# Designing an antibody Fv against an anti-sigma factor antagonist

How can antibody loops cover a greasy surface while satisfying the charges around it? This site on an anti-sigma factor antagonist from Bacilli poses that problem: its helices present valines, leucines and glycines, flanked by lysines and acidic residues. Whether a mutation strengthens, weakens or maintains binding is decided by computation, and the structures too are modelled rather than measured.

Target sequence: MNLQVDLHEENSVQHFKVVGEIDAFTAPVLREKLSEHPVKEGMKAEIDLSDVEYMDSTGLGVFVGYFKQVKESGGQVKITGLSPRLKRLFDITGLDEVMDIEAHKEDKGGFNDATV

Starting Fv: VH: DVQLQESGPSLVKPSQTLSLTCSVTGDSIKRKFWSWIRKFPGNRLEYMGYVFPLGVTSYNPSLKSRISITRDTSKNQYYLDLNSVTTEDTATYYCANFSLSYWGQGTLVTVSA VL: DIVLTQSPATLSVTPGNSVSLSCRASQSVGRKLHWYQQKSHESPRLLIKYASELMSGIPSRFSGSGSGTDFTLSINSVETEDFGMYFCQQRGLFSMTFGGGTKLEIK

Backbone model:
């Protein structure tokens, strides 16, 4: 099992924790897991990617589609735990230019957060 | 260096579909965002939309019912289709990368009977 | 959607003098505001990204400032090759808009 997605809700925020690898083989599983929790008007979502070891542009496509769905509902998405490797993927694809990327001070591993 | 080149008809009749091709060299379109922009007479620029992997697109709301942006990664090309054109769609059309740091030369498309 | 208002619409200047061009956003865009130059018969050229980051190969007489809703492009000692259109642009993942432009012309 190459991908695990855990969800919990706290204070009206949907918290997703993603563990493993996101590629063409696991991207459908990720999309299914995100869709199991319907987007509500004004929804706030946080997606923790700190334990994602690998992601390609197919995986990013799933997330961009989800961001669009949440944004269209008047909501907001925050990505937490962007490792240096994943941050480079955001740079290469251009996502860093359209998201707010912040260094996470309490995370000494060079991790970043991204908000849409 | 990345280079982009637009191609397609220079004259389109009202009610038809405007179809343009952007050919990209020096970079792969496979994993990145790619854009279409147009410039109207009078020097107003309009961002039309982009395409990304998995068929993910985002379109200017004013065009949403008429626009389609698609790609063919085997040819390293992406495409603009704009349906039901009117004379108000007369413009110079540009393809560009996502950051808009690389632009094609632009192609003038006139919509006229 | 985010509206970018550029002022003035036209700016006449004698070469050697300095100018400032204004761009105002209808809501905050943080620092995700970019400046483009377009000369006659050319494609737009990115001058400054993220409000103040000068692109490689752009003369140092160009500079940008601002954040949030109010942004300025400055040109110190305008040269004849600087005349043309200037556009500001904001980029979000689902919203990208241009200002109406400022025409910089010889006085």
């Amino acid at each position: 099992m190459n991908l695990q997605v855990d969800l919990h809700e706290e204070n009206s925020v949907q918290h997703f924790k993603v563990v493993g690898e996101i590629d063409a083989f696991t991207a459908p599983v990720l999309r299914e897991k995100l869709s199991e929790h319907p987007v509500k008007e004004g929804m706030k979502a946080e997606i923790d990617l700190s334990d994602v070891e690998y992601m390609d542009s197919t995986g990013l496509g799933v997330f961009v589609g989800y961001f669009k769905q949440v944004k269209e509902s008047g909501g907001q998405v925050k990505i937490t735990g962007l490792s240096p490797r994943l941050k480079r993927l955001f740079d290469i694809t251009g996502l860093d230019e359209v998201m707010d990327i912040e260094a996470h001070k309490e995370d000494k591993g060079g991790f970043n957060d991204a908000t849409v | 260096d990345v280079q982009l080149q637009e191609s397609g008809p220079s004259l389109v009749k009202p009610s038809q579909t405007l179809s343009l091709t952007c050919s990209v060299t020096g970079d792969s379109i496979k994993r990145k965002f790619w854009s279409w922009i147009r410039k109207f007479p009078g020097n107003r620029l309009e961002y039309m939309g982009y395409v990304f992997p998995l068929g993910v697109t985002s379109y200017n709301p004013s065009l949403k019912s008429r626009i389609s942006i698609t790609r063919d990664t085997s040819k390293n090309q992406y495409y603009l289709d704009l349906n039901s054109v009117t004379t108000e769609d007369t413009a110079t059309y540009y393809c560009a990368n996502f950051s808009l740091s690389y632009w094609g030369q632009g192609t003038l498309v006139t919509v006229s009977a | 959607d985010i509206v970018l208002t550029q002022s003035p619409a036209t700016l006449s200047v004698t070469p050697g003098n300095s100018v400032s061009l204004s761009c105002r956003a209808s809501q905050s865009v943080g620092r995700k505001l970019h400046w483009y130059q377009q000369k006659s018969h050319e494609s737009p050229r990115l001058l400054i990204k993220y409000a103040s980051e000068l692109m490689s190969g752009i003369p140092s007489r160009f500079s940008g400032s601002g954040s949030g809703t109010d942004f300025t492009l400055s040109i110190n000692s305008v040269e004849t090759e600087d005349f043309g259109m200037y556009f500001c642009q904001q980029r979000g993942l689902f919203s990208m808009t241009f200002g109406g432009g400022t025409k910089l012309e010889i006085k």

Numbering runs sequentially along each chain, not by an antibody scheme. Binder residues are marked VH or VL, and unmarked residues belong to the target. Each trial mutates the running best, initially the starting Fv, and is compared with it.

## Trial 1

What happens when VH R31I, VH S99A and VL M96S are combined?

Predicted binding is greatly reduced. Beforehand, VH Arg31 in CDR-H1 rests against Ser57, while VH Ser99 in CDR-H3 and VL Met96 in CDR-L3 only graze Glu97 and Val98, respectively. The variant cannot be placed reliably on the target, so there are no new contacts to inspect, and no single mutation can be blamed.

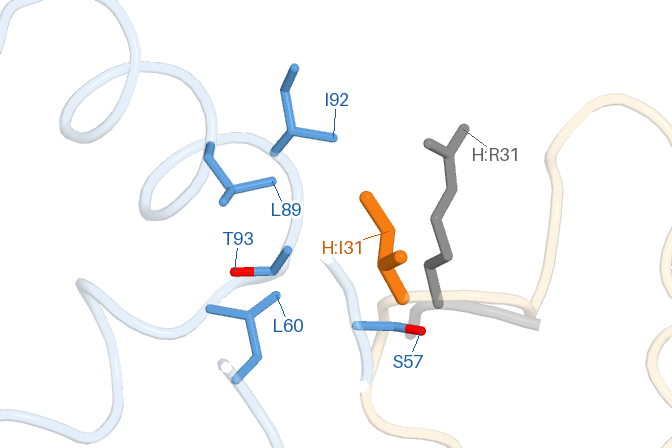
VH R31I near Ser57, Ile92 and Thr93, with the old side chain in gray, the new in orange and target residues in blue. Dashes in these pictures mark polar contacts in a single prediction; the text follows the consensus of the predictions, so the two can differ.

## Trial 2

How does the CDR-L3 mutation VL F94D fare?

It is predicted to be very harmful. VL Phe94 lies against Val64, Phe67, Lys68, Lys71 and Val116, and with aspartate there the model finds no dependable binding mode. The lysines might seem to invite an acid, but their long hydrocarbon stems also suit a ring. Losing that nonpolar cover probably costs more than a charge can repay.

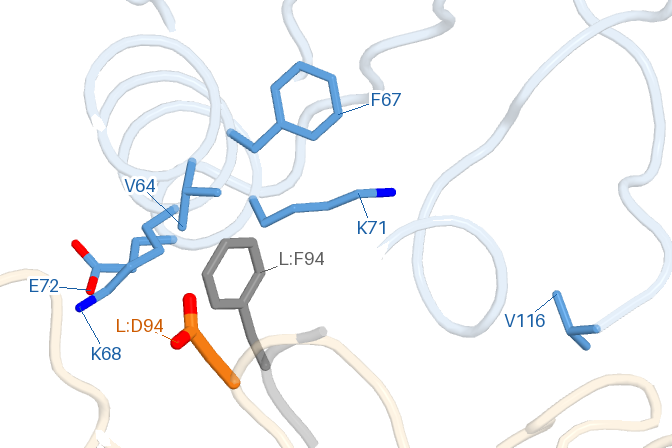
VL F94D with Val64, Phe67, Lys68, Lys71 and Val116.

## Trial 3

What does VL G92V, in the same loop, do?

Predicted affinity is far lower. VL Gly92 just brushes Val98, and the valine variant has no trustworthy placement. Glycine fits tight spaces and adopts backbone angles that β-branched valine resists, so the mutation may crowd the interface or distort CDR-L3.

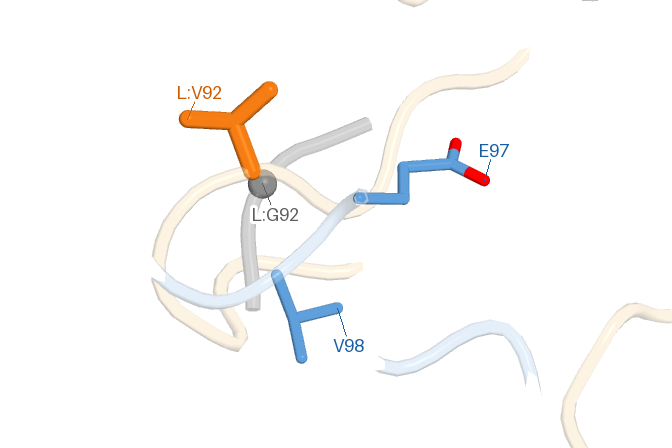
VL G92V beside Glu97 and Val98.

## Trial 4

What follows from VH F33L and VH F98V together with VL G92V?

Predicted binding is again sharply reduced. In the running best, VH Phe33 in CDR-H1 covers Thr93 and Leu95, and VH Phe98 in CDR-H3 covers Gly94 and Val98. No reliable complex emerges with the smaller side chains. Since VL G92V is damaging alone, this says little about either ring.

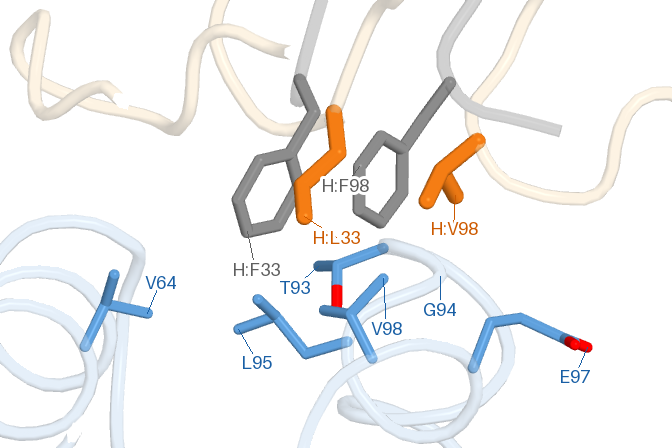
VH F98V and VH F33L with Thr93, Gly94, Leu95 and Val98.

## Trial 5

How does the Fv respond to VH R31L, VH S99T and VL L93Y?

The set is predicted to be strongly harmful, and the variant's position on the target is uncertain. The VH mutations alter the contacts with Ser57 and Glu97, while VL Leu93 in CDR-L3 nestles among Val64, Phe67, Leu95, Val98 and Val116. Tyrosine may be too long and polar for that hollow, though its effect is not isolated.

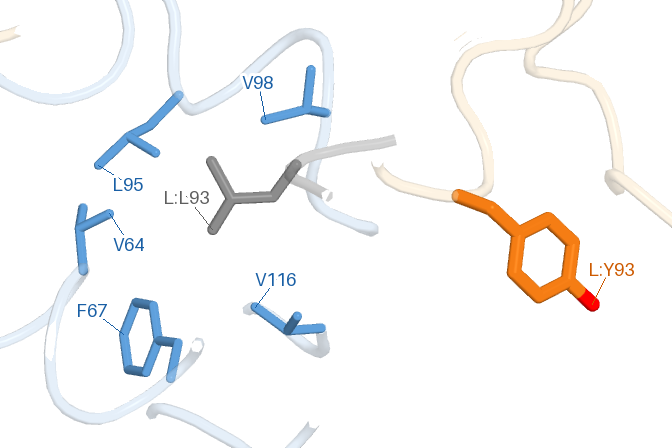
VL L93Y, laid onto the earlier design's pose, among Val64, Phe67, Leu95, Val98 and Val116.

## Trial 6

What if VL L93Y is joined by VH R31E and VL Y50W?

Predicted affinity is much lower, again without a credible complex. VH R31E reverses the charge beside Ser57, and VL Y50W enlarges the CDR-L2 ring that meets Glu97. Sharing VL L93Y with the previous trial makes that mutation a suspect, but both trials also replace VH Arg31.

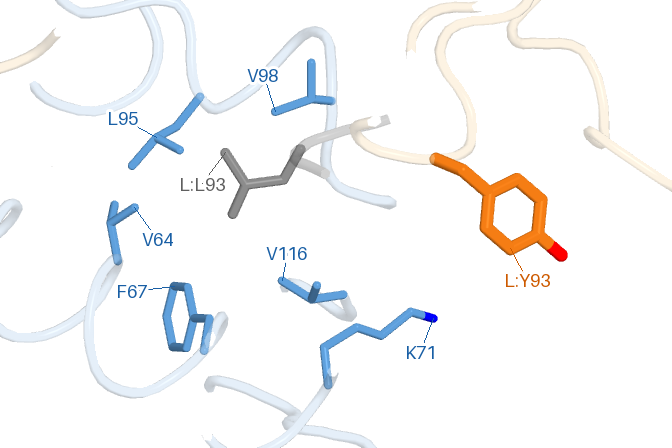
VL L93Y, superposed on the earlier design's pose, with Val64, Phe67, Leu95 and Val98.

## Trial 7

What is the effect of VH R31D, VH V56I and VH S99A?

Predicted binding is heavily reduced, and no binding mode is well supported. VH Val56 in CDR-H2 fits against Gly61 and Val64, where an extra carbon could crowd the helix. The simultaneous changes beside Ser57 and Glu97 leave the cause open.

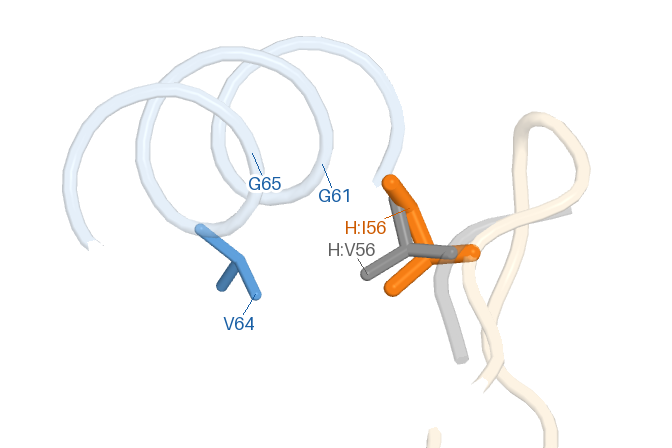
VH V56I facing Gly61, Val64 and Gly65.

## Trial 8

What comes of VH S58N, VH S99T and VL Y50W?

Predicted binding is improved, and this variant becomes the running best. VH Asn58 in CDR-H2 grazes Lys68, where serine had no lasting contact. VH Thr99 sits more firmly against Glu97, and VL Trp50 spans Asp96 and Glu97, whereas tyrosine reached only the latter. Framework residue VL Lys49 gains a salt bridge to Glu97, although VL Leu93 loses Leu95 and VL Phe94 loses Val64.

Fuller engagement of the acidic edge plausibly explains the gain, which belongs to the set as a whole. Two of these mutations appeared in trials 5 and 6, so a losing combination can contain usable parts.

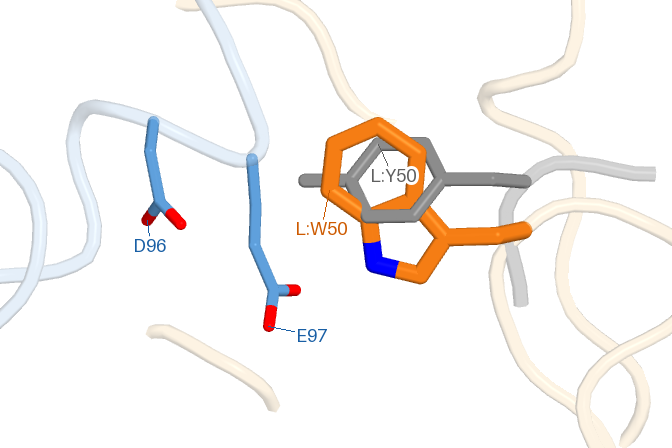
VL Y50W beside Asp96 and Glu97.

## Trial 9

How do VH F33L and VH T99F affect the running best?

Predicted affinity is far lower. VH Leu33 gives up the ring's contact with Leu95 and only skims Ser57 and Thr93, while VH Phe99 meets Ile92 instead of Glu97. The Fv shifts, and despite some new contacts, VH Leu54 in CDR-H2 leaves Gly61 and Val62 and VH Arg31 leaves Ser57. The bulkier CDR-H3 residue may force this move, but it is not tested alone.

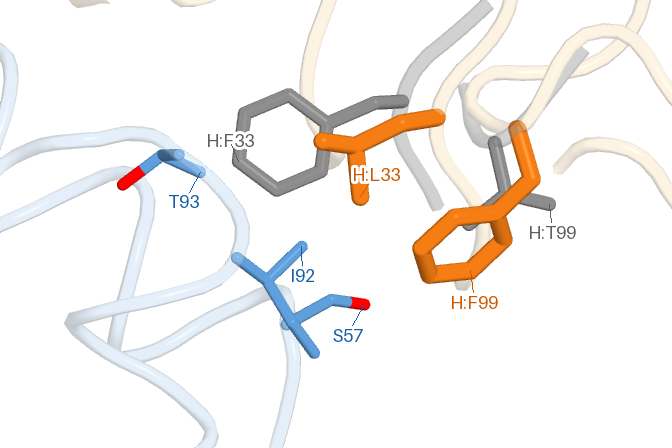
VH T99F and VH F33L with Ser57, Ile92 and Thr93, the old binder laid onto the new pose.

## Trial 10

Where do VH V56L, VH T99G and VL F94H lead?

Together they are predicted to be severely harmful, leaving the complex unresolved. Leucine adds bulk against Gly61 and Val64, glycine removes the side chain touching Glu97, and histidine puts a smaller, more polar ring beside Phe67 and Val116. Any of these could contribute.

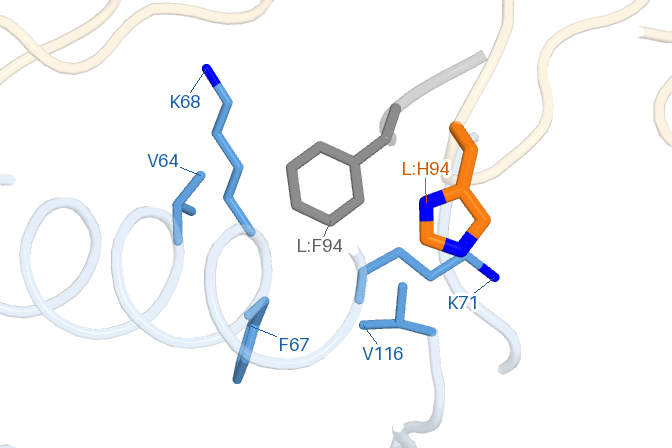
VL F94H, laid onto the earlier design's pose, near Phe67, Lys68, Lys71 and Val116.

## Trial 11

What results from VH L54A, VL K32N and VL F94L?

Predicted binding is reduced. VH Ala54 keeps Gly61 but cannot reach Thr58 or Val62. In CDR-L1, VL Lys32 forms a salt bridge with Asp100 and lies along Glu97, Val98 and Met99, whereas asparagine holds no persistent contact. VL Leu94 retains Lys68 and Lys71 but trades Phe67 and Val116 for Glu72. The Fv shifts, and new VH contacts with Ser57, Ile92 and Thr93 apparently do not offset these losses.

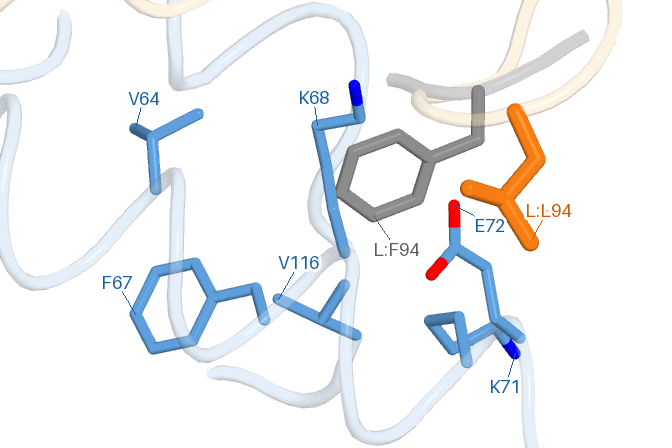
VL F94L with Phe67, Lys68, Lys71, Glu72 and Val116.

## Trial 12

What does VH R31D do by itself?

It is predicted to be helpful and is carried forward. Arginine merely leans on Ser57, while aspartate keeps that contact and adds a hydrogen bond, a likely source of the gain. Elsewhere, VL Leu93 exchanges Val64 for Leu95, and VL Phe94 regains Val64. The loss in trial 7 therefore probably reflects the accompanying mutations or the earlier background.

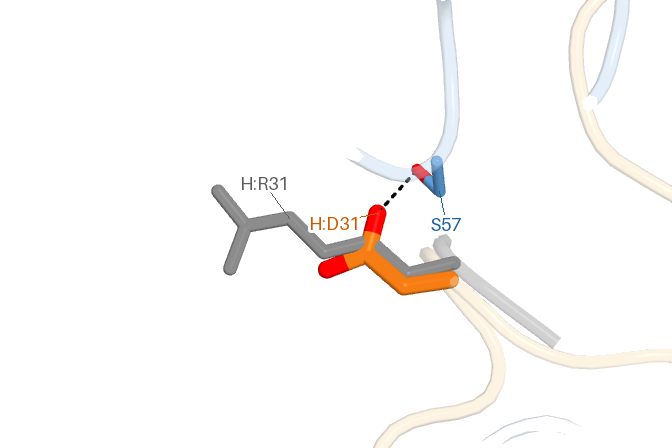
VH R31D next to Ser57.

## Trial 13

How does the pair VH P53V and VL K32R perform?

Predicted affinity is higher, making this the new running best. In CDR-H2, VH Pro53 only brushes Ser57 and Gly61, whereas valine settles against Ser57. VL Arg32 preserves lysine's Val98 contact and Asp100 salt bridge, and VL Leu93 loses Leu95. A closer fit at Ser57 or arginine's broader charged group could help, but the trial cannot separate them.

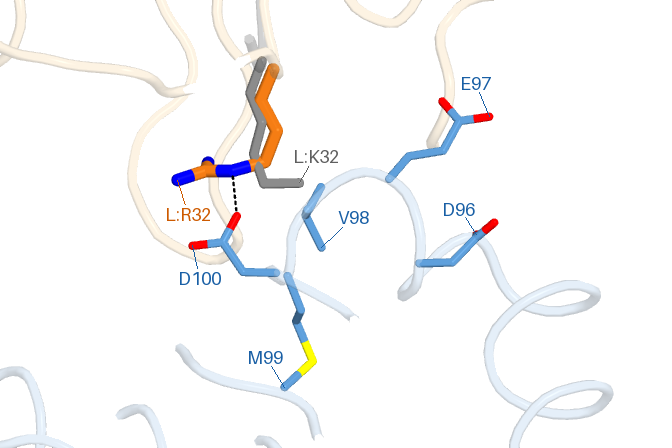
VL K32R with Glu97, Val98 and Asp100.

## Trial 14

What happens with VL R91F in CDR-L3?

Predicted binding is reduced. VL Arg91 forms a salt bridge with Glu97, and phenylalanine touches that residue without pairing its charge. VL Trp50 also loses Asp96. Although VH Phe98 and VL Leu93 both gain Leu95, the extra nonpolar contact seems a poor exchange for the ion pair.

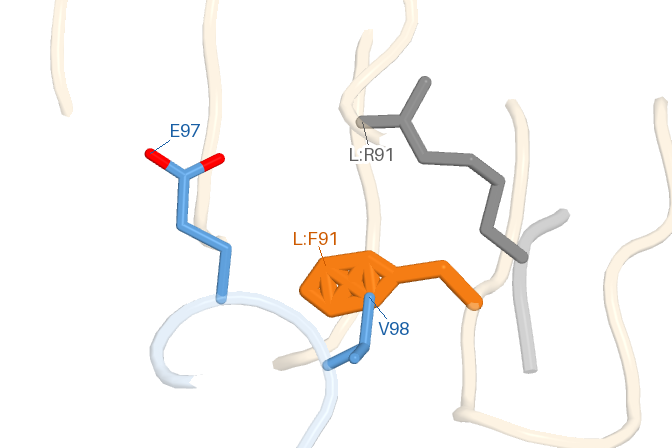
VL R91F beside Glu97 and Val98.

## Trial 15

What is the effect of pairing VH F33L with VH V53E?

Predicted affinity is lower. VH Leu33 maintains the Leu95 contact, and VH Glu53 adds a hydrogen bond to Ser57 and reaches Thr58. VH Phe52 gains Val64 and VH Phe98 gains Leu95, while VH Val56 loses Gly61. These contacts do not readily explain the decline. Partly burying a second acid near VH Asp31 may be costly, or leucine may fit less well.

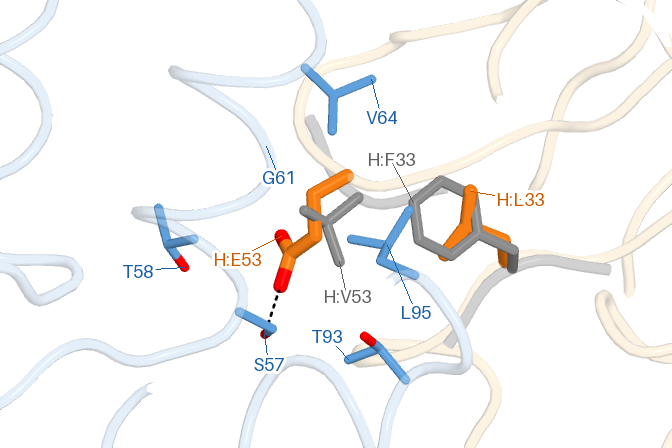
VH V53E and VH F33L with Ser57, Thr58, Thr93 and Leu95.

## Trial 16

How do VH K30A, VH F33P and VL M96Q fare?

Predicted binding is essentially unchanged, and the running best stays. VH Ala30 in CDR-H1 grazes Ser57, where lysine made no stable contact, and VL Gln96 drops methionine's faint touch on Val98. VH Pro33 meets Thr93 instead of Leu95. VL Trp50 loses Asp96, but VH Phe52 and VH Phe98 take over Leu95, which may compensate for the missing ring.

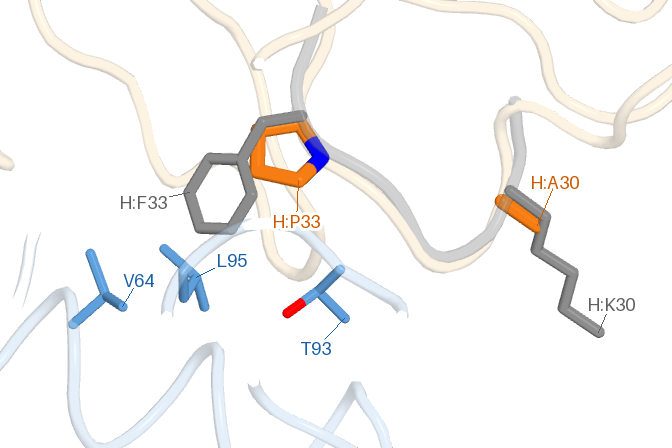
VH F33P and VH K30A with Val64, Thr93 and Leu95.

## Trial 17

What if VH K30A and VH F33P come with VH F98L?

The combination is predicted to be roughly harmless but is not kept. VH Ala30 stays clear of the target, VH Pro33 touches Thr93 and Leu95, and VH Leu98 keeps Val98 while swapping Gly94 for Leu95. VH Phe52 gains Val64 and Leu95, as VH Val56 loses Gly61 and VL Trp50 loses Asp96. This patch seems to accept several nonpolar arrangements.

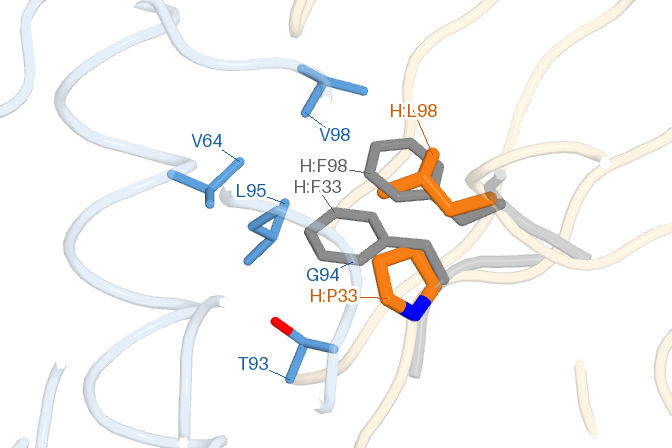
VH F98L and VH F33P with Thr93, Gly94, Leu95 and Val98.

## What the target wants

The overall best design comes from trial 13, with predicted binding greatly improved over the start and a confidently modelled interface. It carries VH R31D, P53V, S58N and S99T, plus VL K32R and Y50W.

Final Fv: VH: DVQLQESGPSLVKPSQTLSLTCSVTGDSIKDKFWSWIRKFPGNRLEYMGYVFVLGVTNYNPSLKSRISITRDTSKNQYYLDLNSVTTEDTATYYCANFTLSYWGQGTLVTVSA VL: DIVLTQSPATLSVTPGNSVSLSCRASQSVGRRLHWYQQKSHESPRLLIKWASELMSGIPSRFSGSGSGTDFTLSINSVETEDFGMYFCQQRGLFSMTFGGGTKLEIK

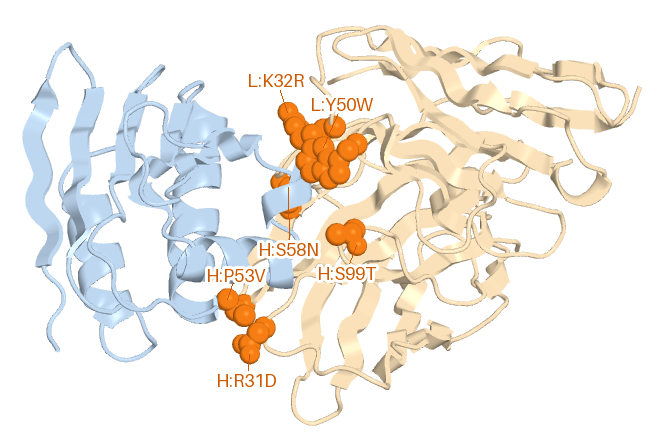
The final complex, with the target in pale blue, the binder in pale orange and side chains that differ from the start as orange spheres.

The predictions favor a close-fitting nonpolar core. VL Leu93 and VL Phe94 cover the surface around Phe67 and Val116, with VL Leu93 also forming a backbone hydrogen bond to Val98 and VL Gly92 kept small. VH Phe52, VH Leu54 and VH Val56 line the helix around Gly61, and the VH Thr57 backbone hydrogen-bonds to Lys68. VH positions 33 and 98 tolerate some smaller nonpolar residues, at least in combination.

At the acidic edge, the favored pattern is positive charge: VL Arg91 and VL Lys49 pair with Glu97, and VL Arg32 with Asp100, alongside a broad ring at VL 50 and a compact threonine at VH 99. Ser57 is best served by a short hydrogen-bond acceptor at VH 31, with valine beside it at VH 53.

The clearest things to avoid are aspartate at VL 94, valine at VL 92 and trading the charge at VL 91 for a ring. Tyrosine at VL 93, larger residues at VH 56, phenylalanine at VH 99 and glutamate at VH 53 also appear disfavored, though only in trials with several mutations.